Antibody mutations against a Lysobacter lumazine-binding family protein

The starting design is an antibody Fv that meets its target, a lumazine-binding family protein from Lysobacter, through heavy-chain CDR-H2 and CDR-H3 and all three light-chain loops. Every structure and binding outcome here comes from computation, not experiment.

Target: MLASALVLLLPWCGAAAQAQAAPSPEANKLVPTASAEDYAAVRKVLDRYIEAGRQGKSELMRTAFLPQATIHGLAPDGSLSGGPIRSLFDYIDSAPAAKQLQAQIVSIEIVGSVAQVRVESDHWNGARYSDLFQLLKVGGEWKILSKIYHTH

Starting design: VH: EVQLVQSGAEVKKPGSSVKVSCKASGGTFSYIITSWVRQAPGQGLEWMGGYTLAKRTANYAQKFQGRVTITADESTSTAYMELSSLRSEDTAVYYCARLSIEFGGPGGPPLEVKEYWGQGTLVTVSS VL: DIQMTQSPSSLSASVGDRVTITCRASQSIWDFINWYQQKPGKAPKLLIYDADTLLSGVPSRFSGSGSGTDFTLTISSLQPEDFATYYCQQRDGGLRTFGQGTKLEIK

Numbering is sequential along each chain, and residues without a chain name are the target's. Light-chain aromatics and aspartates gather around Arg62, Arg86 and Phe89 on the target's helices, while the heavy chain covers Tyr91 and the loop at Ala95 and Pro96. Each variant is compared with the template, the best design so far.

1. Heavy-chain Ile101 grazes Ser94, and heavy-chain Gly104 grazes Ala75 and Ser81. Does mutating heavy-chain isoleucine 101 to leucine and glycine 104 to glutamine weaken the interaction? No, it is predicted to tighten, and this becomes the template. The leucine still only brushes Ser94, while the glutamine hydrogen-bonds to Ser79 and, through backbone, Ser81. A polar side chain plausibly suits this serine-bearing strand, though neither mutation is tested alone.

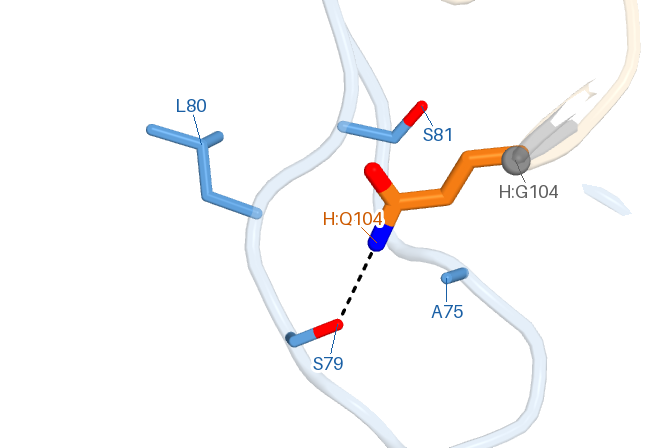
Heavy-chain glycine 104 to glutamine beside Ser79 and Ser81, with the old residue gray, the new orange and the target blue. Here and below, any dashes link polar atoms that lie close in one sampled model; the text follows the consensus of the predictions, so the two can differ.

2. Heavy-chain Pro110 has no lasting contact, while light-chain Trp30 lies against Arg62, Phe65, Leu66, Pro67, Ile85 and Phe89. Does heavy-chain proline 110 to leucine with light-chain tryptophan 30 to tyrosine improve complementarity? Yes, predicted binding improves, and both are kept. The leucine makes a backbone hydrogen bond to Ser87, and the tyrosine rests on Arg62, Arg86 and Phe89. A freer backbone or a better-seated ring may be responsible.

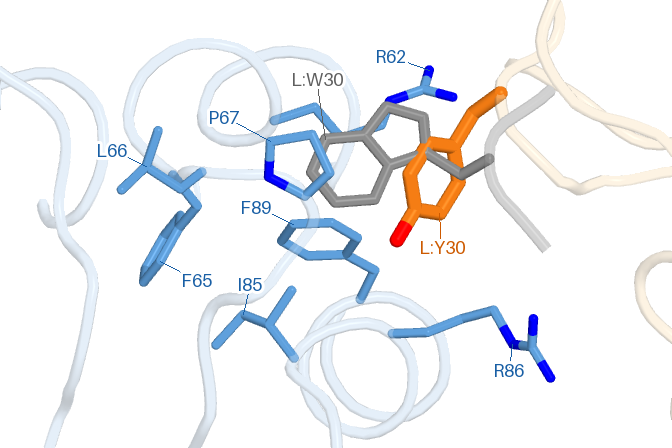
Light-chain tryptophan 30 to tyrosine near Arg62, Arg86 and Phe89.

3. Heavy-chain Phe103 presses against Asp90 and Tyr91, and light-chain Arg91 forms a salt bridge with Asp90. Would a variant with heavy-chain phenylalanine 103 to methionine and light-chain arginine 91 to proline bind less well? Yes, far less well in the prediction, so the template stands. Methionine keeps the ring's partners, but proline loses the salt bridge, probably leaving Asp90 poorly compensated.

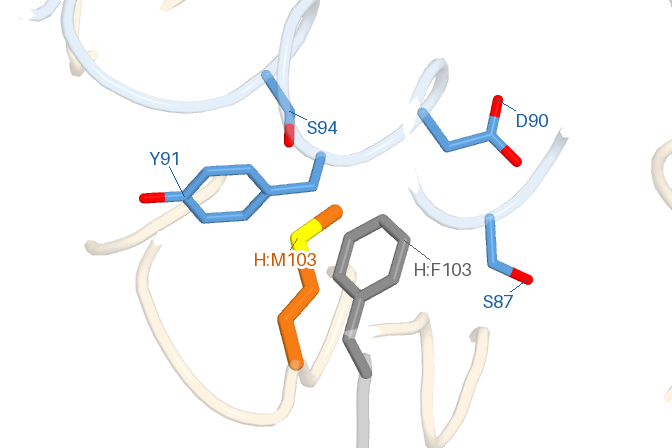
Heavy-chain phenylalanine 103 to methionine near Asp90 and Tyr91.

4. Heavy-chain Glu102 and Gly105 lack stable contacts, and light-chain Thr53 hydrogen-bonds to Arg86. Do heavy-chain glutamate 102 to glutamine and glycine 105 to serine, with light-chain threonine 53 to isoleucine, strengthen, weaken or preserve binding? They strengthen it, by this prediction, and all carry forward. The serine hydrogen-bonds to Ser81 and Tyr149, the glutamine stays free, and the isoleucine only skims Arg86. The new polar bonds may outweigh the lost one.

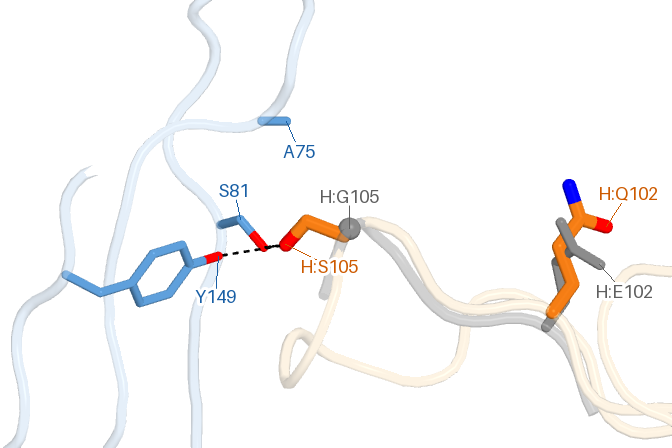
Heavy-chain glycine 105 to serine and glutamate 102 to glutamine, with Ser81 and Tyr149.

5. Heavy-chain Ser100 has no regular partner, and light-chain Gly93 hardly reaches Glu59. What do heavy-chain serine 100 to glutamate and light-chain glycine 93 to glutamate do to complex formation? It is predicted to be favoured, and both join the template. The heavy-chain glutamate finds no partner, while the light-chain one lies against Glu59, now also close to light-chain Asp92. Like charges should repel, so the contacts leave this gain unexplained.

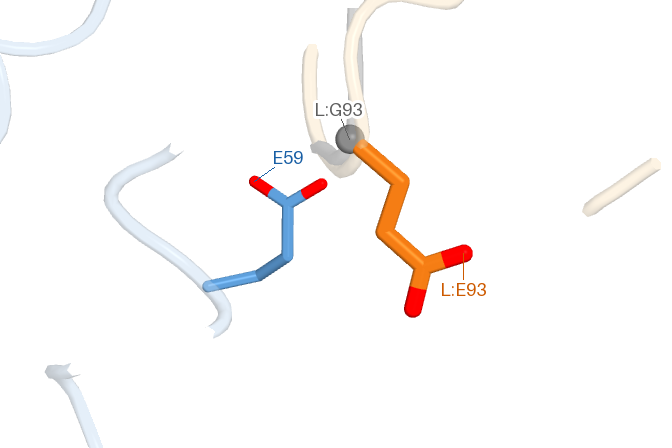
Light-chain glycine 93 to glutamate beside Glu59.

6. Heavy-chain Leu101 brushes Ser94, and light-chain Phe32 rests on Phe89. Does heavy-chain leucine 101 to isoleucine with light-chain phenylalanine 32 to tryptophan weaken the interaction? No, the modelled interaction is essentially unaffected, and the template stays. The isoleucine sits much as before, and the tryptophan adds contact with Asp90. Either ring seems sufficient to cover Phe89.

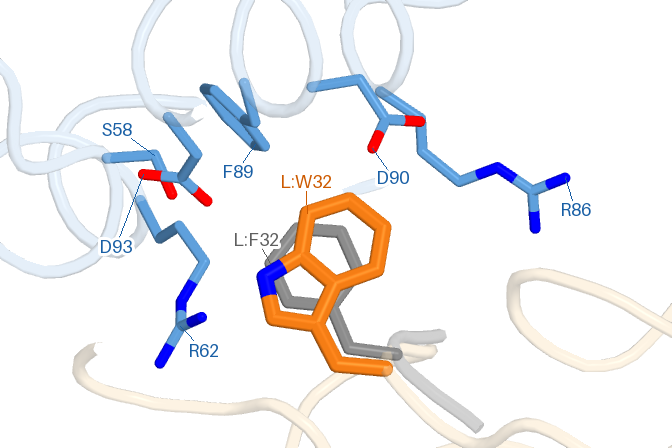
Light-chain phenylalanine 32 to tryptophan near Phe89 and Asp90.

7. Heavy-chain Thr52 sits against Ser94, while heavy-chain Leu101 and Leu110 skim the target's Ser94 and Asp90, respectively. Do heavy-chain threonine 52 to aspartate, leucine 101 to proline and leucine 110 to tyrosine improve complementarity? No, predicted binding worsens greatly, and none is kept. The tyrosine meets Asp90 and the aspartate grazes Asp93, but heavy-chain Gln104 loses Ser81. Charge repulsion or a proline-distorted loop could be the cause.

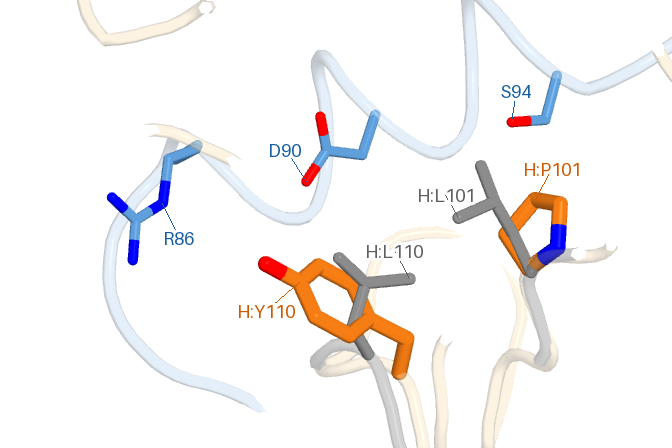
Heavy-chain leucine 110 to tyrosine and leucine 101 to proline, with Asp90 and Ser94.

8. Heavy-chain Thr52 touches Ser94, and heavy-chain Phe103 spans Asp90 and Tyr91. Would a variant with heavy-chain threonine 52 to valine and phenylalanine 103 to leucine bind less well? Yes, it is expected to, and it is dropped. Valine retains Ser94, but leucine reaches only Tyr91, and heavy-chain Gly107 loses its backbone bond to Ser87. A broad ring may cover this helix better.

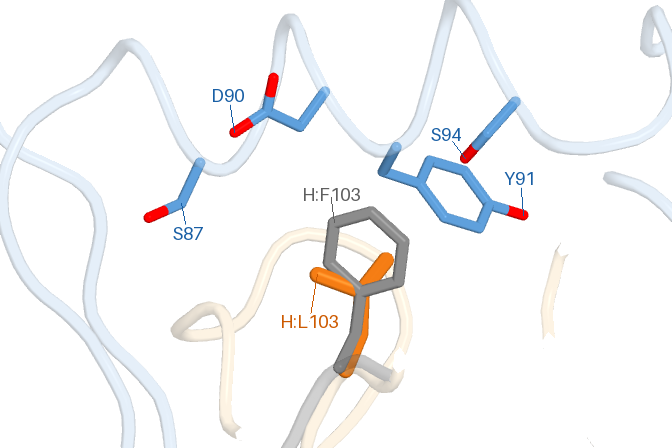
Heavy-chain phenylalanine 103 to leucine near Asp90 and Tyr91.

9. Heavy-chain Ala54 rests on Ala95 and Pro96, light-chain Ser28 grazes Arg62, and light-chain Glu93 meets Glu59. Do heavy-chain alanine 54 to aspartate and light-chain serine 28 to alanine and glutamate 93 to tyrosine strengthen, weaken or preserve binding? They weaken it, as computed, so the template holds. The aspartate and tyrosine inherit the old contacts, while the alanine has no steady one. Charge against a nonpolar patch may be costly.

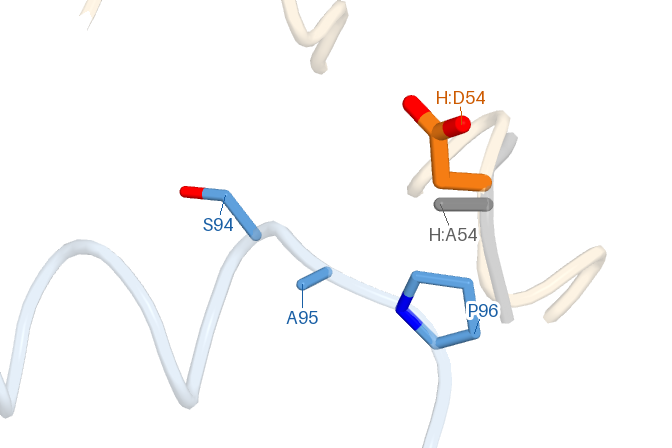
Heavy-chain alanine 54 to aspartate beside Ala95 and Pro96.

10. Heavy-chain Leu110 skims Asp90, and light-chain Tyr30 covers Arg62, Arg86 and Phe89. How do heavy-chain leucine 110 to methionine and light-chain tyrosine 30 to alanine affect complex formation? It is predicted to be disfavoured, and neither is kept. Methionine only brushes Ser87 and Asp90, and alanine retains just Arg62, probably leaving the ring's space unfilled.

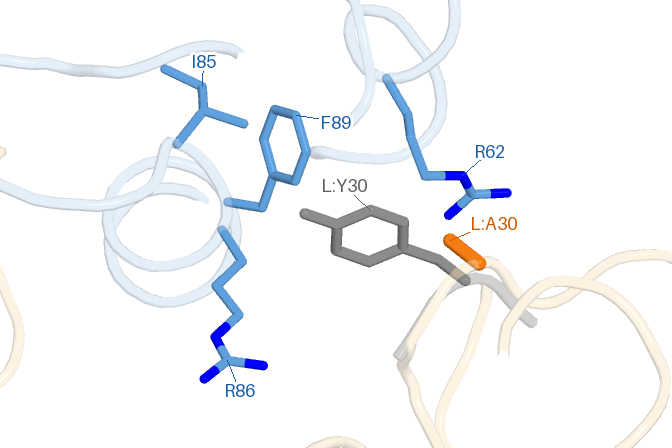
Light-chain tyrosine 30 to alanine near Arg62, Arg86 and Phe89.

11. Heavy-chain Leu110 lightly touches Asp90, and light-chain Glu93 lies against Glu59. Does reverting heavy-chain leucine 110 to proline and light-chain glutamate 93 to glycine weaken the interaction? Yes, the predicted weakening is large, and the template remains. Both new residues only graze the target. Heavy-chain hydrogen bonds to Ser81 and Ser87 disappear, as does the salt bridge from light-chain Arg91 to Asp93. A bond to Ser79 returns, and together these changes suggest that both loops shift.

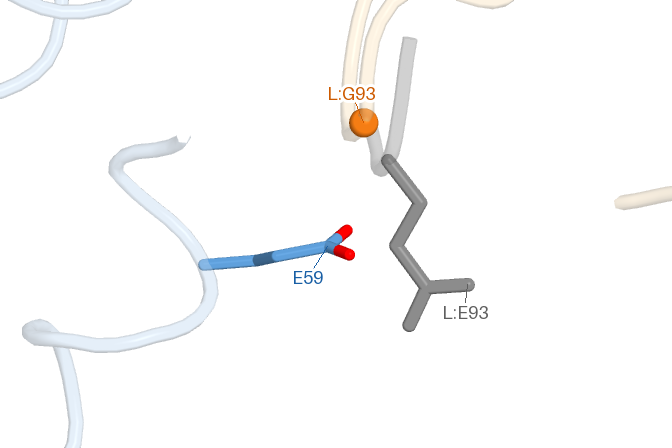
Light-chain glutamate 93 to glycine beside Glu59.

12. Light-chain Ser28 brushes Arg62, and light-chain Asp52 pairs with Arg86. Do light-chain serine 28 to arginine and aspartate 52 to glutamate improve complementarity? No, modelled binding worsens, and both are discarded. The arginine finds no stable partner, and the glutamate loses the salt bridge, which suggests that length matters as well as charge.

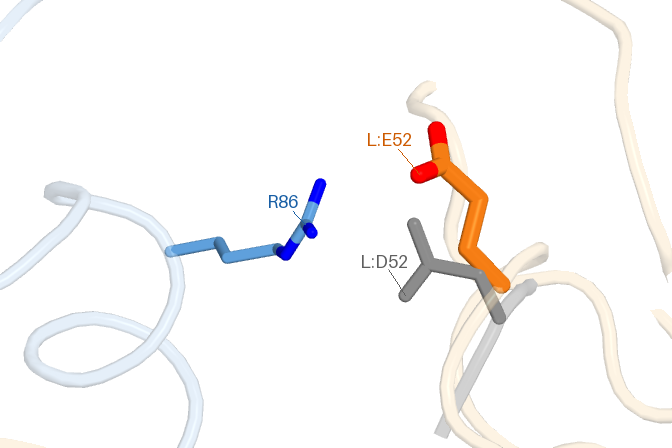
Light-chain aspartate 52 to glutamate beside Arg86.

13. Heavy-chain Ser105 bonds to Ser81 and Tyr149, light-chain Tyr30 covers Arg62, Arg86 and Phe89, and light-chain Asp50, near Asp90, makes a backbone bond to Arg86. Would heavy-chain serine 105 to glycine, with light-chain tyrosine 30 to tryptophan and aspartate 50 to glutamate, give a poorer binder? Yes, as predicted here, so the template is unchanged. The glutamate gains a salt bridge to Arg86, but the tryptophan leaves Arg86 for Leu66 and Pro67, and the serine's bonds vanish. The losses apparently dominate.

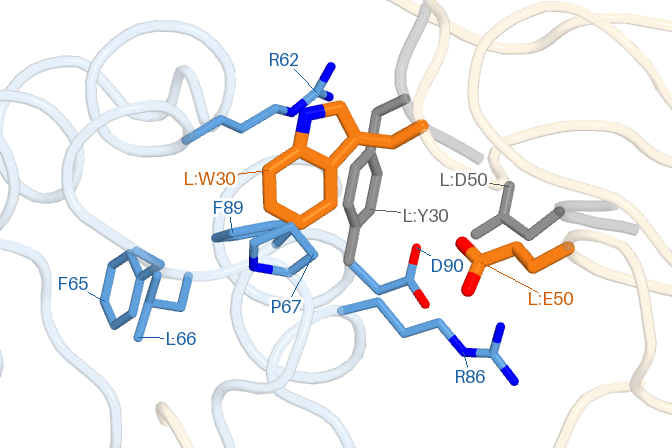
Light-chain tyrosine 30 to tryptophan and aspartate 50 to glutamate, with Arg62, Arg86, Phe89 and Asp90.

14. Heavy-chain Ala54 meets Ala95 and Pro96, while light-chain Tyr30 and Asp50 both engage the target's Arg86. Do heavy-chain alanine 54 to leucine and light-chain tyrosine 30 to phenylalanine and aspartate 50 to leucine strengthen, weaken or preserve binding? They are predicted to weaken it and are not kept. The old partners remain, the phenylalanine adds Pro67, and the light-chain leucine replaces a like charge beside Asp90. These contacts do not account for the decline.

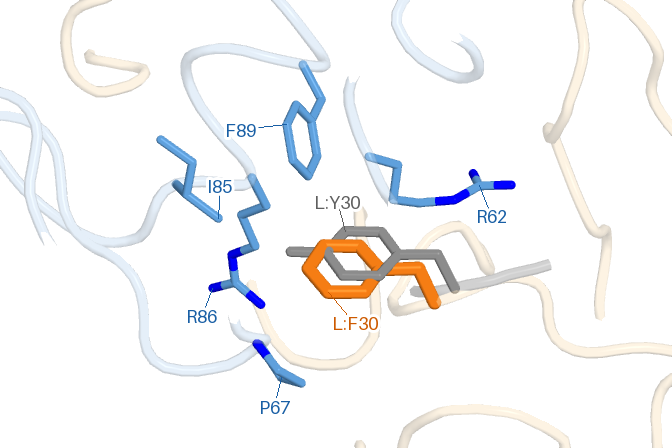
Light-chain tyrosine 30 to phenylalanine near Arg62, Pro67, Arg86 and Phe89.

The best design is variant 5, predicted to bind far better than the start, with a confidently modelled interface. It carries heavy-chain Glu100, Leu101, Gln102, Gln104, Ser105 and Leu110, and light-chain Tyr30, Ile53 and Glu93.

Final design: VH: EVQLVQSGAEVKKPGSSVKVSCKASGGTFSYIITSWVRQAPGQGLEWMGGYTLAKRTANYAQKFQGRVTITADESTSTAYMELSSLRSEDTAVYYCARLELQFQSPGGPLLEVKEYWGQGTLVTVSS VL: DIQMTQSPSSLSASVGDRVTITCRASQSIYDFINWYQQKPGKAPKLLIYDADILLSGVPSRFSGSGSGTDFTLTISSLQPEDFATYYCQQRDEGLRTFGQGTKLEIK

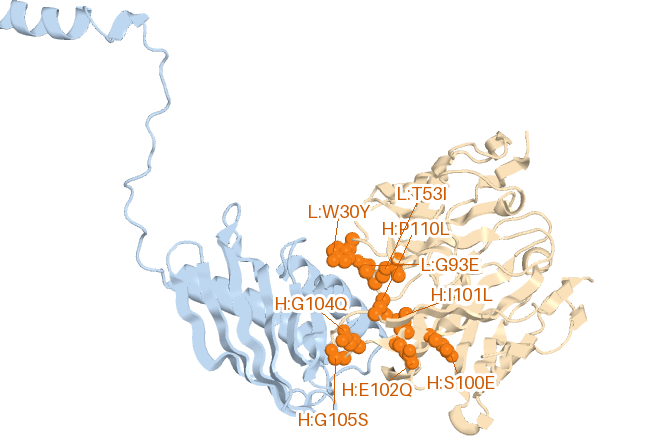
The final complex, with the target pale blue, the binder pale orange and the mutated side chains as orange spheres.

Because the mutations come in groups, preferences at single positions are inferences. On the light chain, the predictions favour aromatics at 30 and 32 over the target's Phe89, with tyrosine at 30. They also favour matched charges: light-chain Asp31 and Asp52 facing Arg86, light-chain Asp92 facing Arg62, and light-chain Arg91 facing Asp90 and Asp93. Light-chain Glu93 is favoured too, for unclear reasons.

On the heavy chain, they favour a small nonpolar residue at 54, lysine at 55 to bond with target backbone, phenylalanine at 103 over Asp90 and Tyr91, and neutral hydrogen-bonding side chains at 104 and 105 beside Ser81. They argue against proline at heavy-chain 101 or 110 or light-chain 91, aspartate at heavy-chain 52 or 54, a longer acid at light-chain 52, and removing the ring at light-chain 30.